Interviewer: A phenylalanine sits in a loop almost at the tip of our target, the Xre/MbcA/ParS-like toxin-binding domain of a Halomonas antitoxin protein. Facing it is a 91-residue minibinder.

The target reads: MSRQRYTEEFKVEAIKQVTERGHPVAEVVDAEAVLDYVVNVFEDADIAREWLHCEVPALSGSRPMDLLGTSRGRQSIREALGKIECGEFS

The starting design reads: SEEERKEVEKLLGIVFKLNFKVMELAQKAEKKAEAEGASEEVFEKLKKMRKRLEDMLETIKEIQKNPDDPHAKLTLKILAIMIKKFEKKLQ

A model of the two together, with the target as the first chain:
């Protein structure tokens, strides 16, 4: 199974949870962009999925998956990823 | 589990060695940049990278002190990825 195909299945599952909550298309598109960024940072879809379900201290113990539905939550995820890219883990 | 701890201990060894290697590369790059009169911008970028590698080293040491932390394995895997990204920037 190619990494690209596996990445698409991962994104579909995560986005499904956002769309099932009735969010506007623009919110869904932004959620997909955040998920693409997560995969880009970790360069591994399995690690990205594991991180998305992990209680992250930098997010006040929130799971990134639970933050995808709001613009504020998605910005918090982006900020946490930026810190990780700079070597700051928490 | 005992199996989980053994995997964490193996990852600790790998990530610690990788961090030390890349810290040494960063120090060499910093010395070379200073000797060649590189711009202040280049020198500061290298110093920041070394600082981040030092911060990551402290995280590795914290995991070494508590290898049973439920996030230890994931954190070490992520650390390996980030340290390798710094290595690429130095080469």
């Amino acid at each position: 199974m190619s990494r690209q195909r596996y990445t698409e299945e991962f994104k579909v599952e995560a986005i499904k949870q956002v769309t099932e909550r009735g969010h506007p298309v623009a919110e869904v598109v932004d959620a997909e962009a955040v998920l693409d960024y997560v995969v880009n940072v970790f360069e591994d879809a399995d690690i990205a999925r594991e991180w998305l379900h992990c209680e992250v201290p930098a997010l006040s113990g929130s799971r990134p998956m639970d933050l995808l539905g709001t613009s504020r939550g998605r910005q918090s995820i982006r900020e946490a990823l930026g810190k990780i890219e700079c070597g700051e883990f928490s | 589990s005992e199996e989980e701890r053994k995997e964490v201990e193996k990852l600790l060894g790998i990530v610690f060695k990788l961090n030390f290697k890349v810290m040494e590369l960063a120090q060499k790059a910093e010395k070379k940049a200073e000797a060649e009169g590189a711009s202040e911008e280049v020198f500061e970028k290298l110093k920041k990278m070394r600082k981040r590698l030092e911060d990551m080293l402290e995280t590795i040491k914290e995991i070494q002190k508590n290898p049973d932390d439920p996030h230890a394995k994931l954190t070490l895997k992520i650390l390996a990825i980030m340290i390798k990204k710094f290595e690429k920037k130095l080469q």

Designer: That residue is the target's F89. The binder's third helix runs across it and the target's F42 and I47, with the second helix alongside. Every structure and change in binding here is computed, not measured.

Interviewer: Take the binder substitution E24->K, in the first helix, where the glutamate has no steady target contact. Would you expect it to destabilise the complex?

Designer: Yes, the predicted loss is large, and the mutant has no reliable placement on the target. The contacts don't explain why.

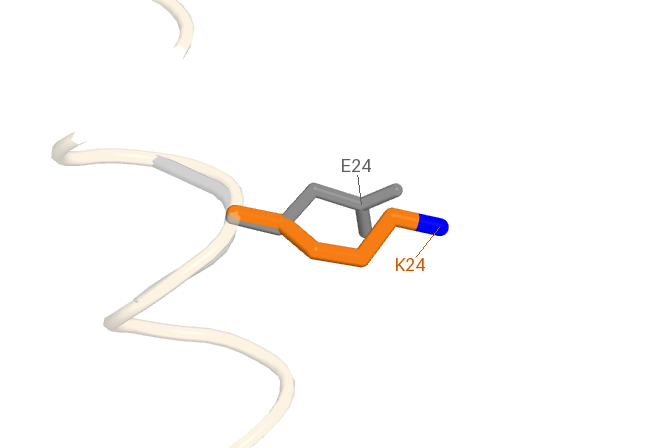
E24->K overlaid on the earlier pose, with the old side chain gray, the new one orange and no target residue (blue in these close-ups) near enough to draw. Dashes in these pictures mark polar contacts in a single prediction; the description keeps to bonds found in a majority of the models.

Interviewer: In the third helix, K88->R replaces a lysine that grazes the target's E43. True or false: binding changes very little.

Designer: False, predicted binding improves. R88 forms a salt bridge with E43, probably helped by arginine's longer reach, and the binder's I81 gains contact with the target's I47. This becomes the best design so far.

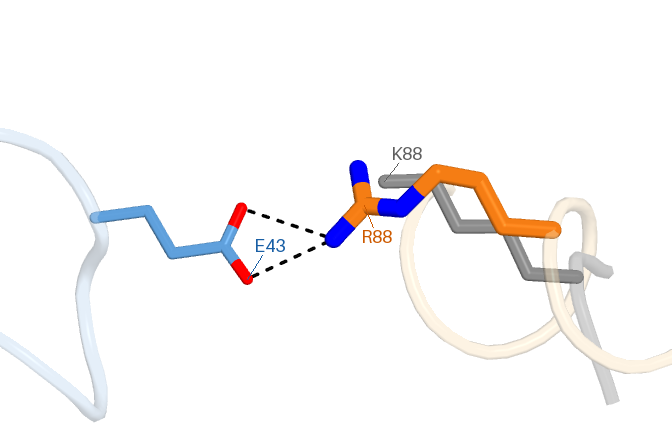
K88->R beside the target's E43.

Interviewer: The binder's M82 rests against the target's V41, F42, I84, E85 and F89. Does M82->F leave binding unchanged?

Designer: No, predicted binding falls sharply, with no dependable pose. A rigid ring may not fit where flexible methionine does.

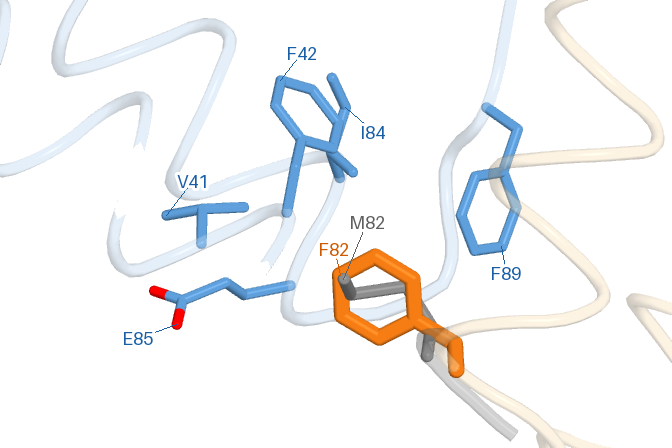
M82->F among the target's V41, F42, I84, E85 and F89.

Interviewer: The binder's F86 just brushes the target's E85. Does F86->K weaken binding?

Designer: No, it is predicted to strengthen it, so we keep it. K86 hydrogen bonds to the backbone of E85, which a phenylalanine side chain cannot do.

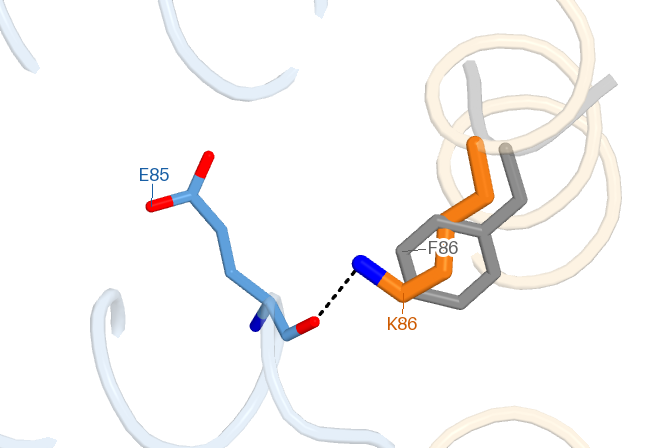
F86->K beside the target's E85.

Interviewer: The binder's I81 lies against the target's F42 and I47. Would you expect I81->F to destabilise the complex?

Designer: Yes, the complex is likely much less stable, and no convincing pose emerges. The ring is presumably too bulky here.

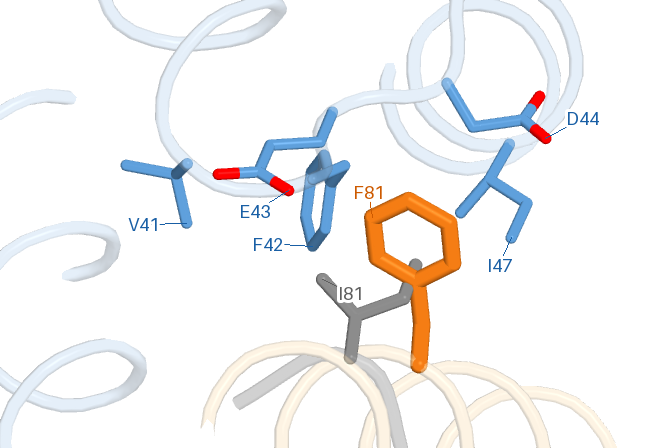
I81->F with the target's V41, F42, E43, D44 and I47.

Interviewer: Earlier in that helix, L74 touches the target's E50, W51 and C54. True or false: L74->I changes binding very little.

Designer: False, modelled binding deteriorates. I74 keeps E50 and C54 but loses W51, which the binder's I78 picks up, and the binder's H71 comes off C54. Branching closer to the backbone probably suits this spot less well.

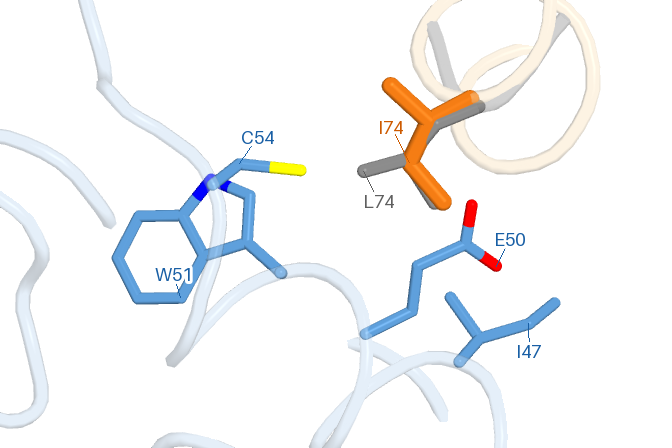
L74->I with the target's I47, E50, W51 and C54.

Interviewer: The binder's L79 leans on the target's F89. Does L79->F leave binding unchanged?

Designer: No, predicted binding goes far down. F79 still meets F89, and the binder's R52 and K85 gain hydrogen bonds to the target's backbone. But H71 loses the target's C54 and M82 loses its F42, so the larger ring may unsettle the whole helix.

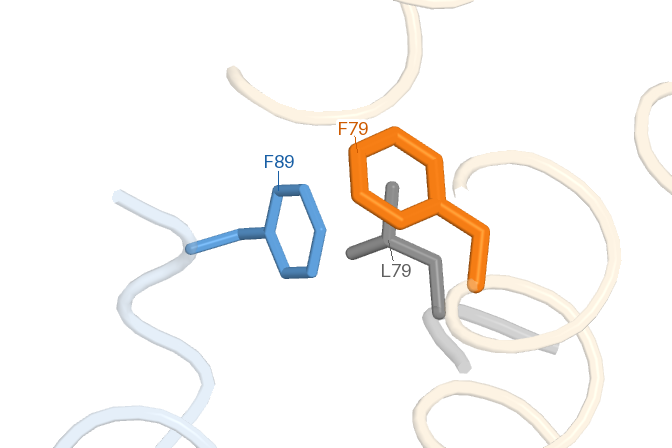
L79->F beside the target's F89.

Interviewer: Our K86 hydrogen bonds to the backbone of the target's E85. Does K86->R weaken binding?

Designer: No, computed binding looks about the same. Arginine makes the same bond, so either donor seems to serve. Lysine stays.

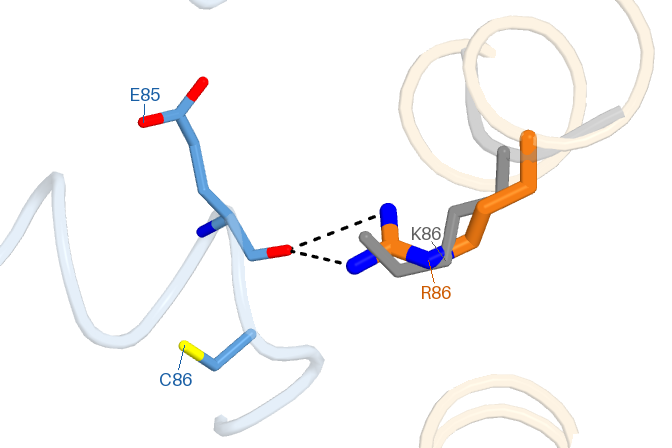
K86->R with the target's E85 and C86.

Interviewer: L74->Q + K86->I replaces both the leucine against the target's E50, W51 and C54 and that hydrogen-bonding lysine. Would you expect a less stable complex?

Designer: Yes, likely far less stable, with no trustworthy pose. Glutamine makes a greasy contact polar and isoleucine removes a donor, but their effects can't be separated.

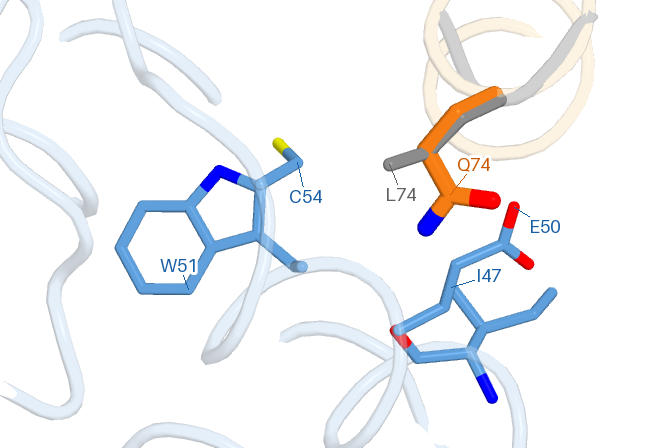
L74->Q overlaid on the earlier pose, with the target's I47, E50, W51 and C54.

Interviewer: True or false: L74->F, at that same leucine, changes binding very little.

Designer: False, the predicted decline is large. F74 touches the target's I47, E50 and W51 but not C54. The binder's K85 gains a backbone hydrogen bond to N40, while H71 loses both C54 and its bond to the backbone of E55. The ring may push that end of the helix away.

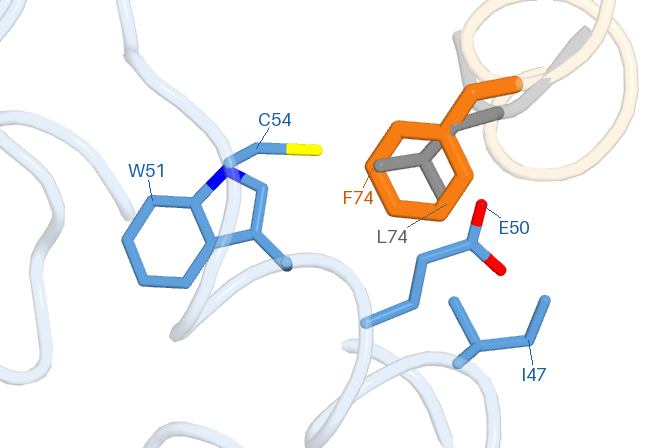
L74->F with the target's I47, E50, W51 and C54.

Interviewer: The binder's K85 hydrogen bonds to the backbone of the target's V41, lies against E43, and forms salt bridges with E43 and E85. Does K85->Y leave binding unchanged?

Designer: No, predicted binding drops steeply and the placement is uncertain. Tyrosine lacks the positive charge those glutamates probably favor.

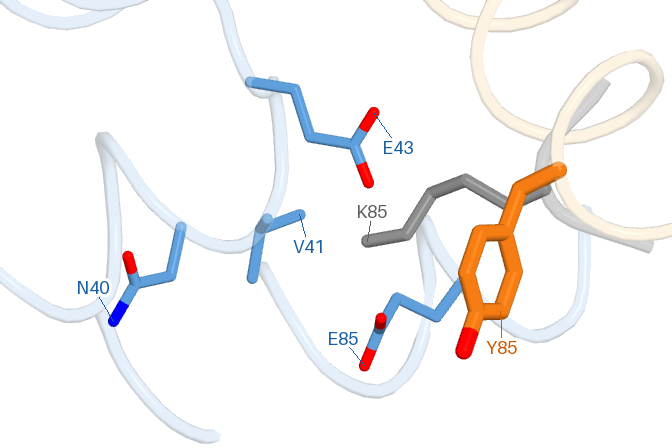
K85->Y overlaid on the earlier pose, with the target's N40, V41, E43 and E85.

Interviewer: In the best design so far, M82 touches the target's V41, F42, I84 and E85. Does M82->E weaken binding?

Designer: Yes, greatly, in the prediction. E82 retains only I84, and the binder shifts. Its K45 and M49 move onto the target's tail around F89, while contacts with W51, C86 and G87 go. A carboxylate is probably unwelcome in this largely hydrophobic pocket.

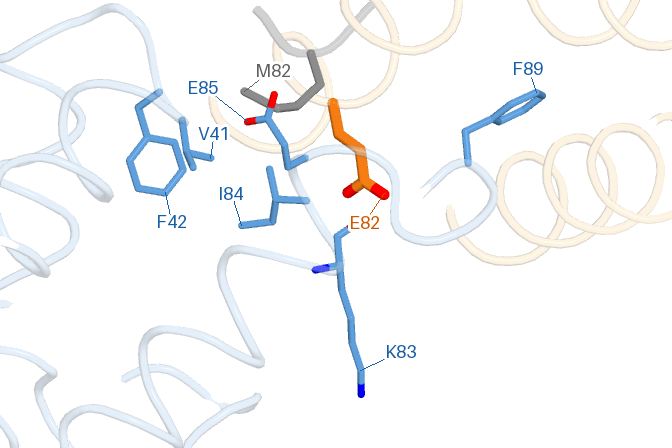
M82->E with the target's V41, F42, K83, I84, E85 and F89.

Interviewer: K85->E replaces the binder lysine that links the target's V41, E43 and E85. Would you expect it to destabilise the complex?

Designer: Yes, likely severely, and no clear pose is found. A negative charge between the target's glutamates should be repelled.

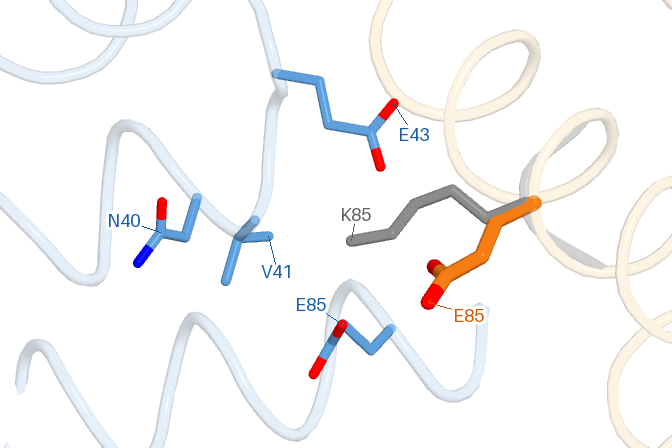
K85->E overlaid on the earlier pose, with the target's N40, V41, E43 and E85.

Interviewer: The binder's H71 touches the target's C54 and bonds to the backbone of E55, while L74 covers E50, W51 and C54. True or false: H71->Q + L74->V changes binding very little.

Designer: False, predicted binding is far poorer, without a credible pose. Valine may be too short, but either substitution could be responsible.

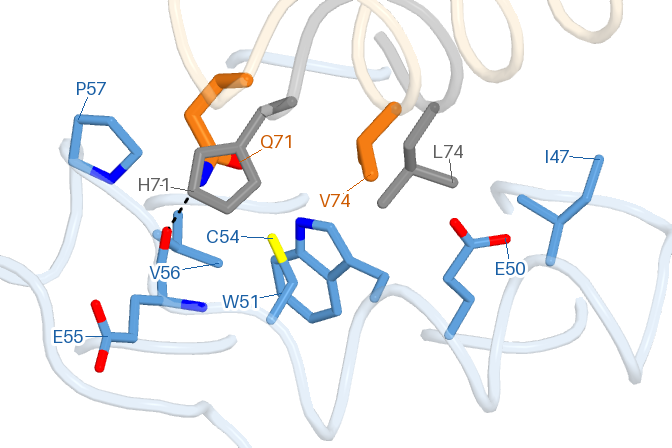
H71->Q + L74->V with the target's I47, E50, W51, C54, E55, V56 and P57.

Interviewer: M56, in the binder's second helix, touches the target's G87, and L79 touches F89. Does M56->Q + L79->I leave binding unchanged?

Designer: Yes, roughly unchanged in the model, so neither is kept. Q56 only skims F89, I79 holds its contact there, and the binder's M82 regains it. Position 79 seems to accept a side chain of leucine's size, at least in this pairing.

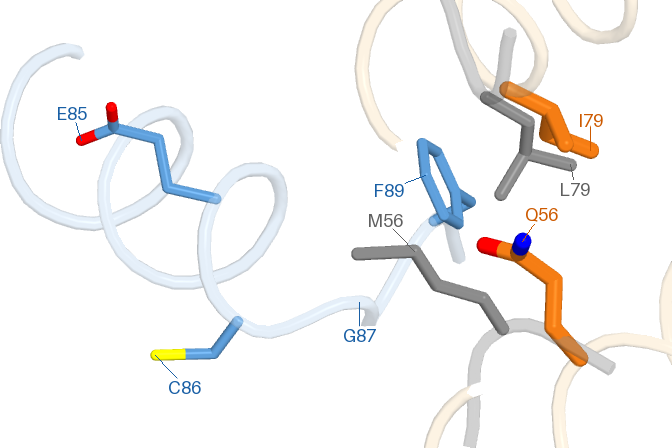
M56->Q + L79->I with the target's E85, C86, G87 and F89.

Interviewer: The binder's R52, also in the second helix, rests on the target's C86, and I81 on F42 and I47. Does R52->A + I81->V weaken binding?

Designer: No, it is predicted to strengthen it, making this the best design so far. A52 still touches C86, and V81 keeps F42 but not I47. Smaller side chains may let the helices settle better, though the contacts show no gain and neither substitution can be credited alone.

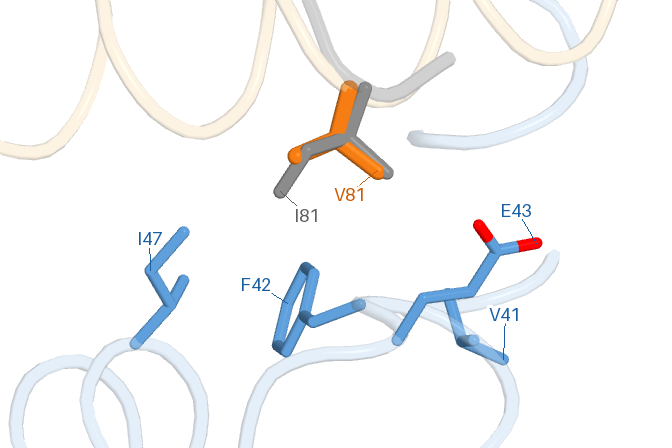
I81->V with the target's V41, F42, E43 and I47.

Interviewer: In this design, T75 touches the target's F89. K85 still bonds to V41, lies against E43 and pairs with the target's E85. Would you expect T75->V + K85->Q to destabilise the complex?

Designer: Yes, the expected loss is large, with no settled pose. Losing the charge would fit the other results at 85, but valine could contribute too.

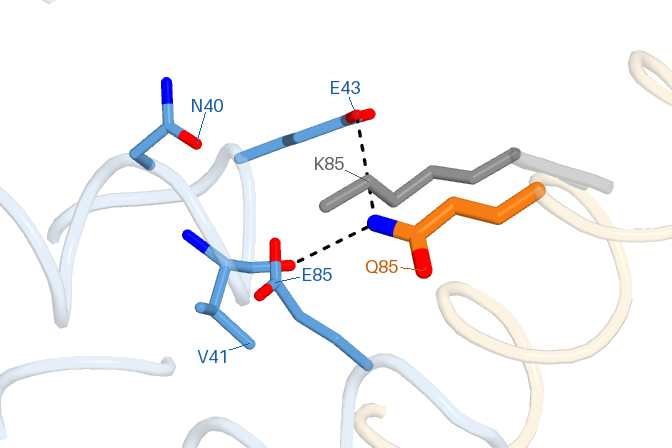
K85->Q with the target's N40, V41, E43 and E85.

Interviewer: True or false: on this updated design, with those same lysine contacts, K85->Y changes binding very little.

Designer: False, predicted binding again deteriorates badly and the pose is unreliable. Tyrosine still seems unable to stand in for the charged amine.

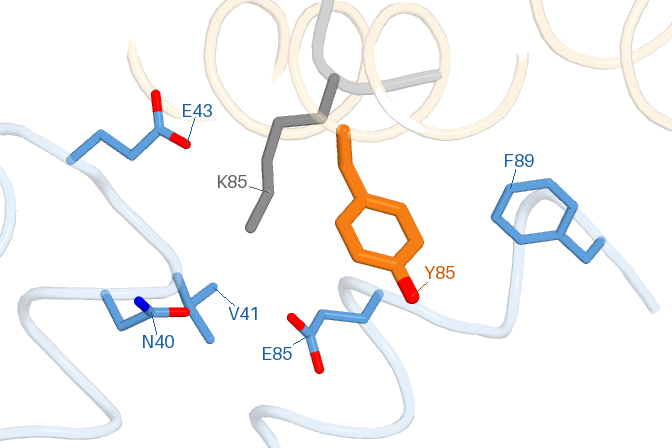
K85->Y with the target's N40, V41, E43, E85 and F89.

Interviewer: E9, in the binder's first helix, has no lasting target contact. Does E9->A leave binding unchanged?

Designer: Yes, computed binding is about the same. Alanine makes no steady contact either, and the glutamate stays.

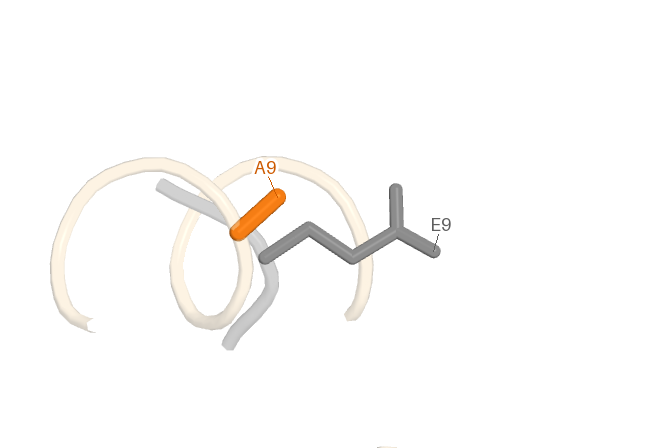
E9->A, with no target residue near enough to draw.

Interviewer: Which design comes out best overall?

Designer: The one carrying R52->A + I81->V + F86->K + K88->R. It is predicted to bind far better than the start, with a confidently modelled interface.

Its sequence is: SEEERKEVEKLLGIVFKLNFKVMELAQKAEKKAEAEGASEEVFEKLKKMRKALEDMLETIKEIQKNPDDPHAKLTLKILAVMIKKKERKLQ

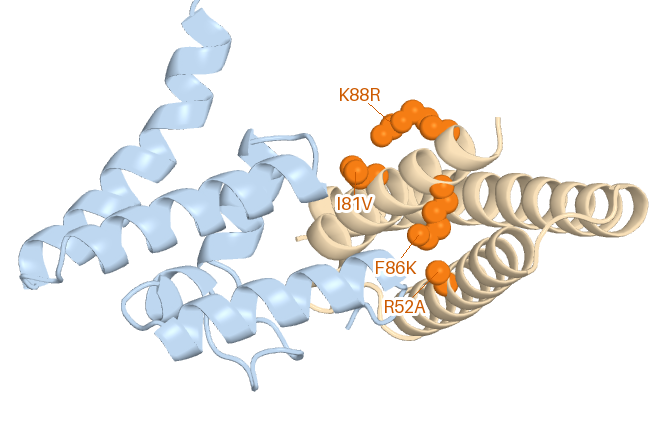
The final complex, with the target pale blue, the binder pale orange and side chains that differ from the start as orange spheres.

Interviewer: So what does this target want from a binder?

Designer: The predictions favor a third helix with well-fitted, nonaromatic hydrophobic side chains. That means L74 against the target's E50, W51 and C54, I78 against F42, I47 and F89, and flexible M82 among V41, F42, I84 and E85. Valine at 81 does well together with alanine at 52.

Around that core they favor positive charge: K85 at the target's V41 backbone and E85, lysine or arginine at 86 for the backbone of E85, and R88 for E43. The binder's K77 also pairs with the target's E50, while H71 meets C54 and T75 meets F89, though none of these was varied alone.

They argue against phenylalanine at binder positions 74, 79, 81 and 82, isoleucine at 74, negative charge at 82 or 85, and giving up the lysine at 85. Even away from the interface, a charge reversal like E24->K can be costly in the model.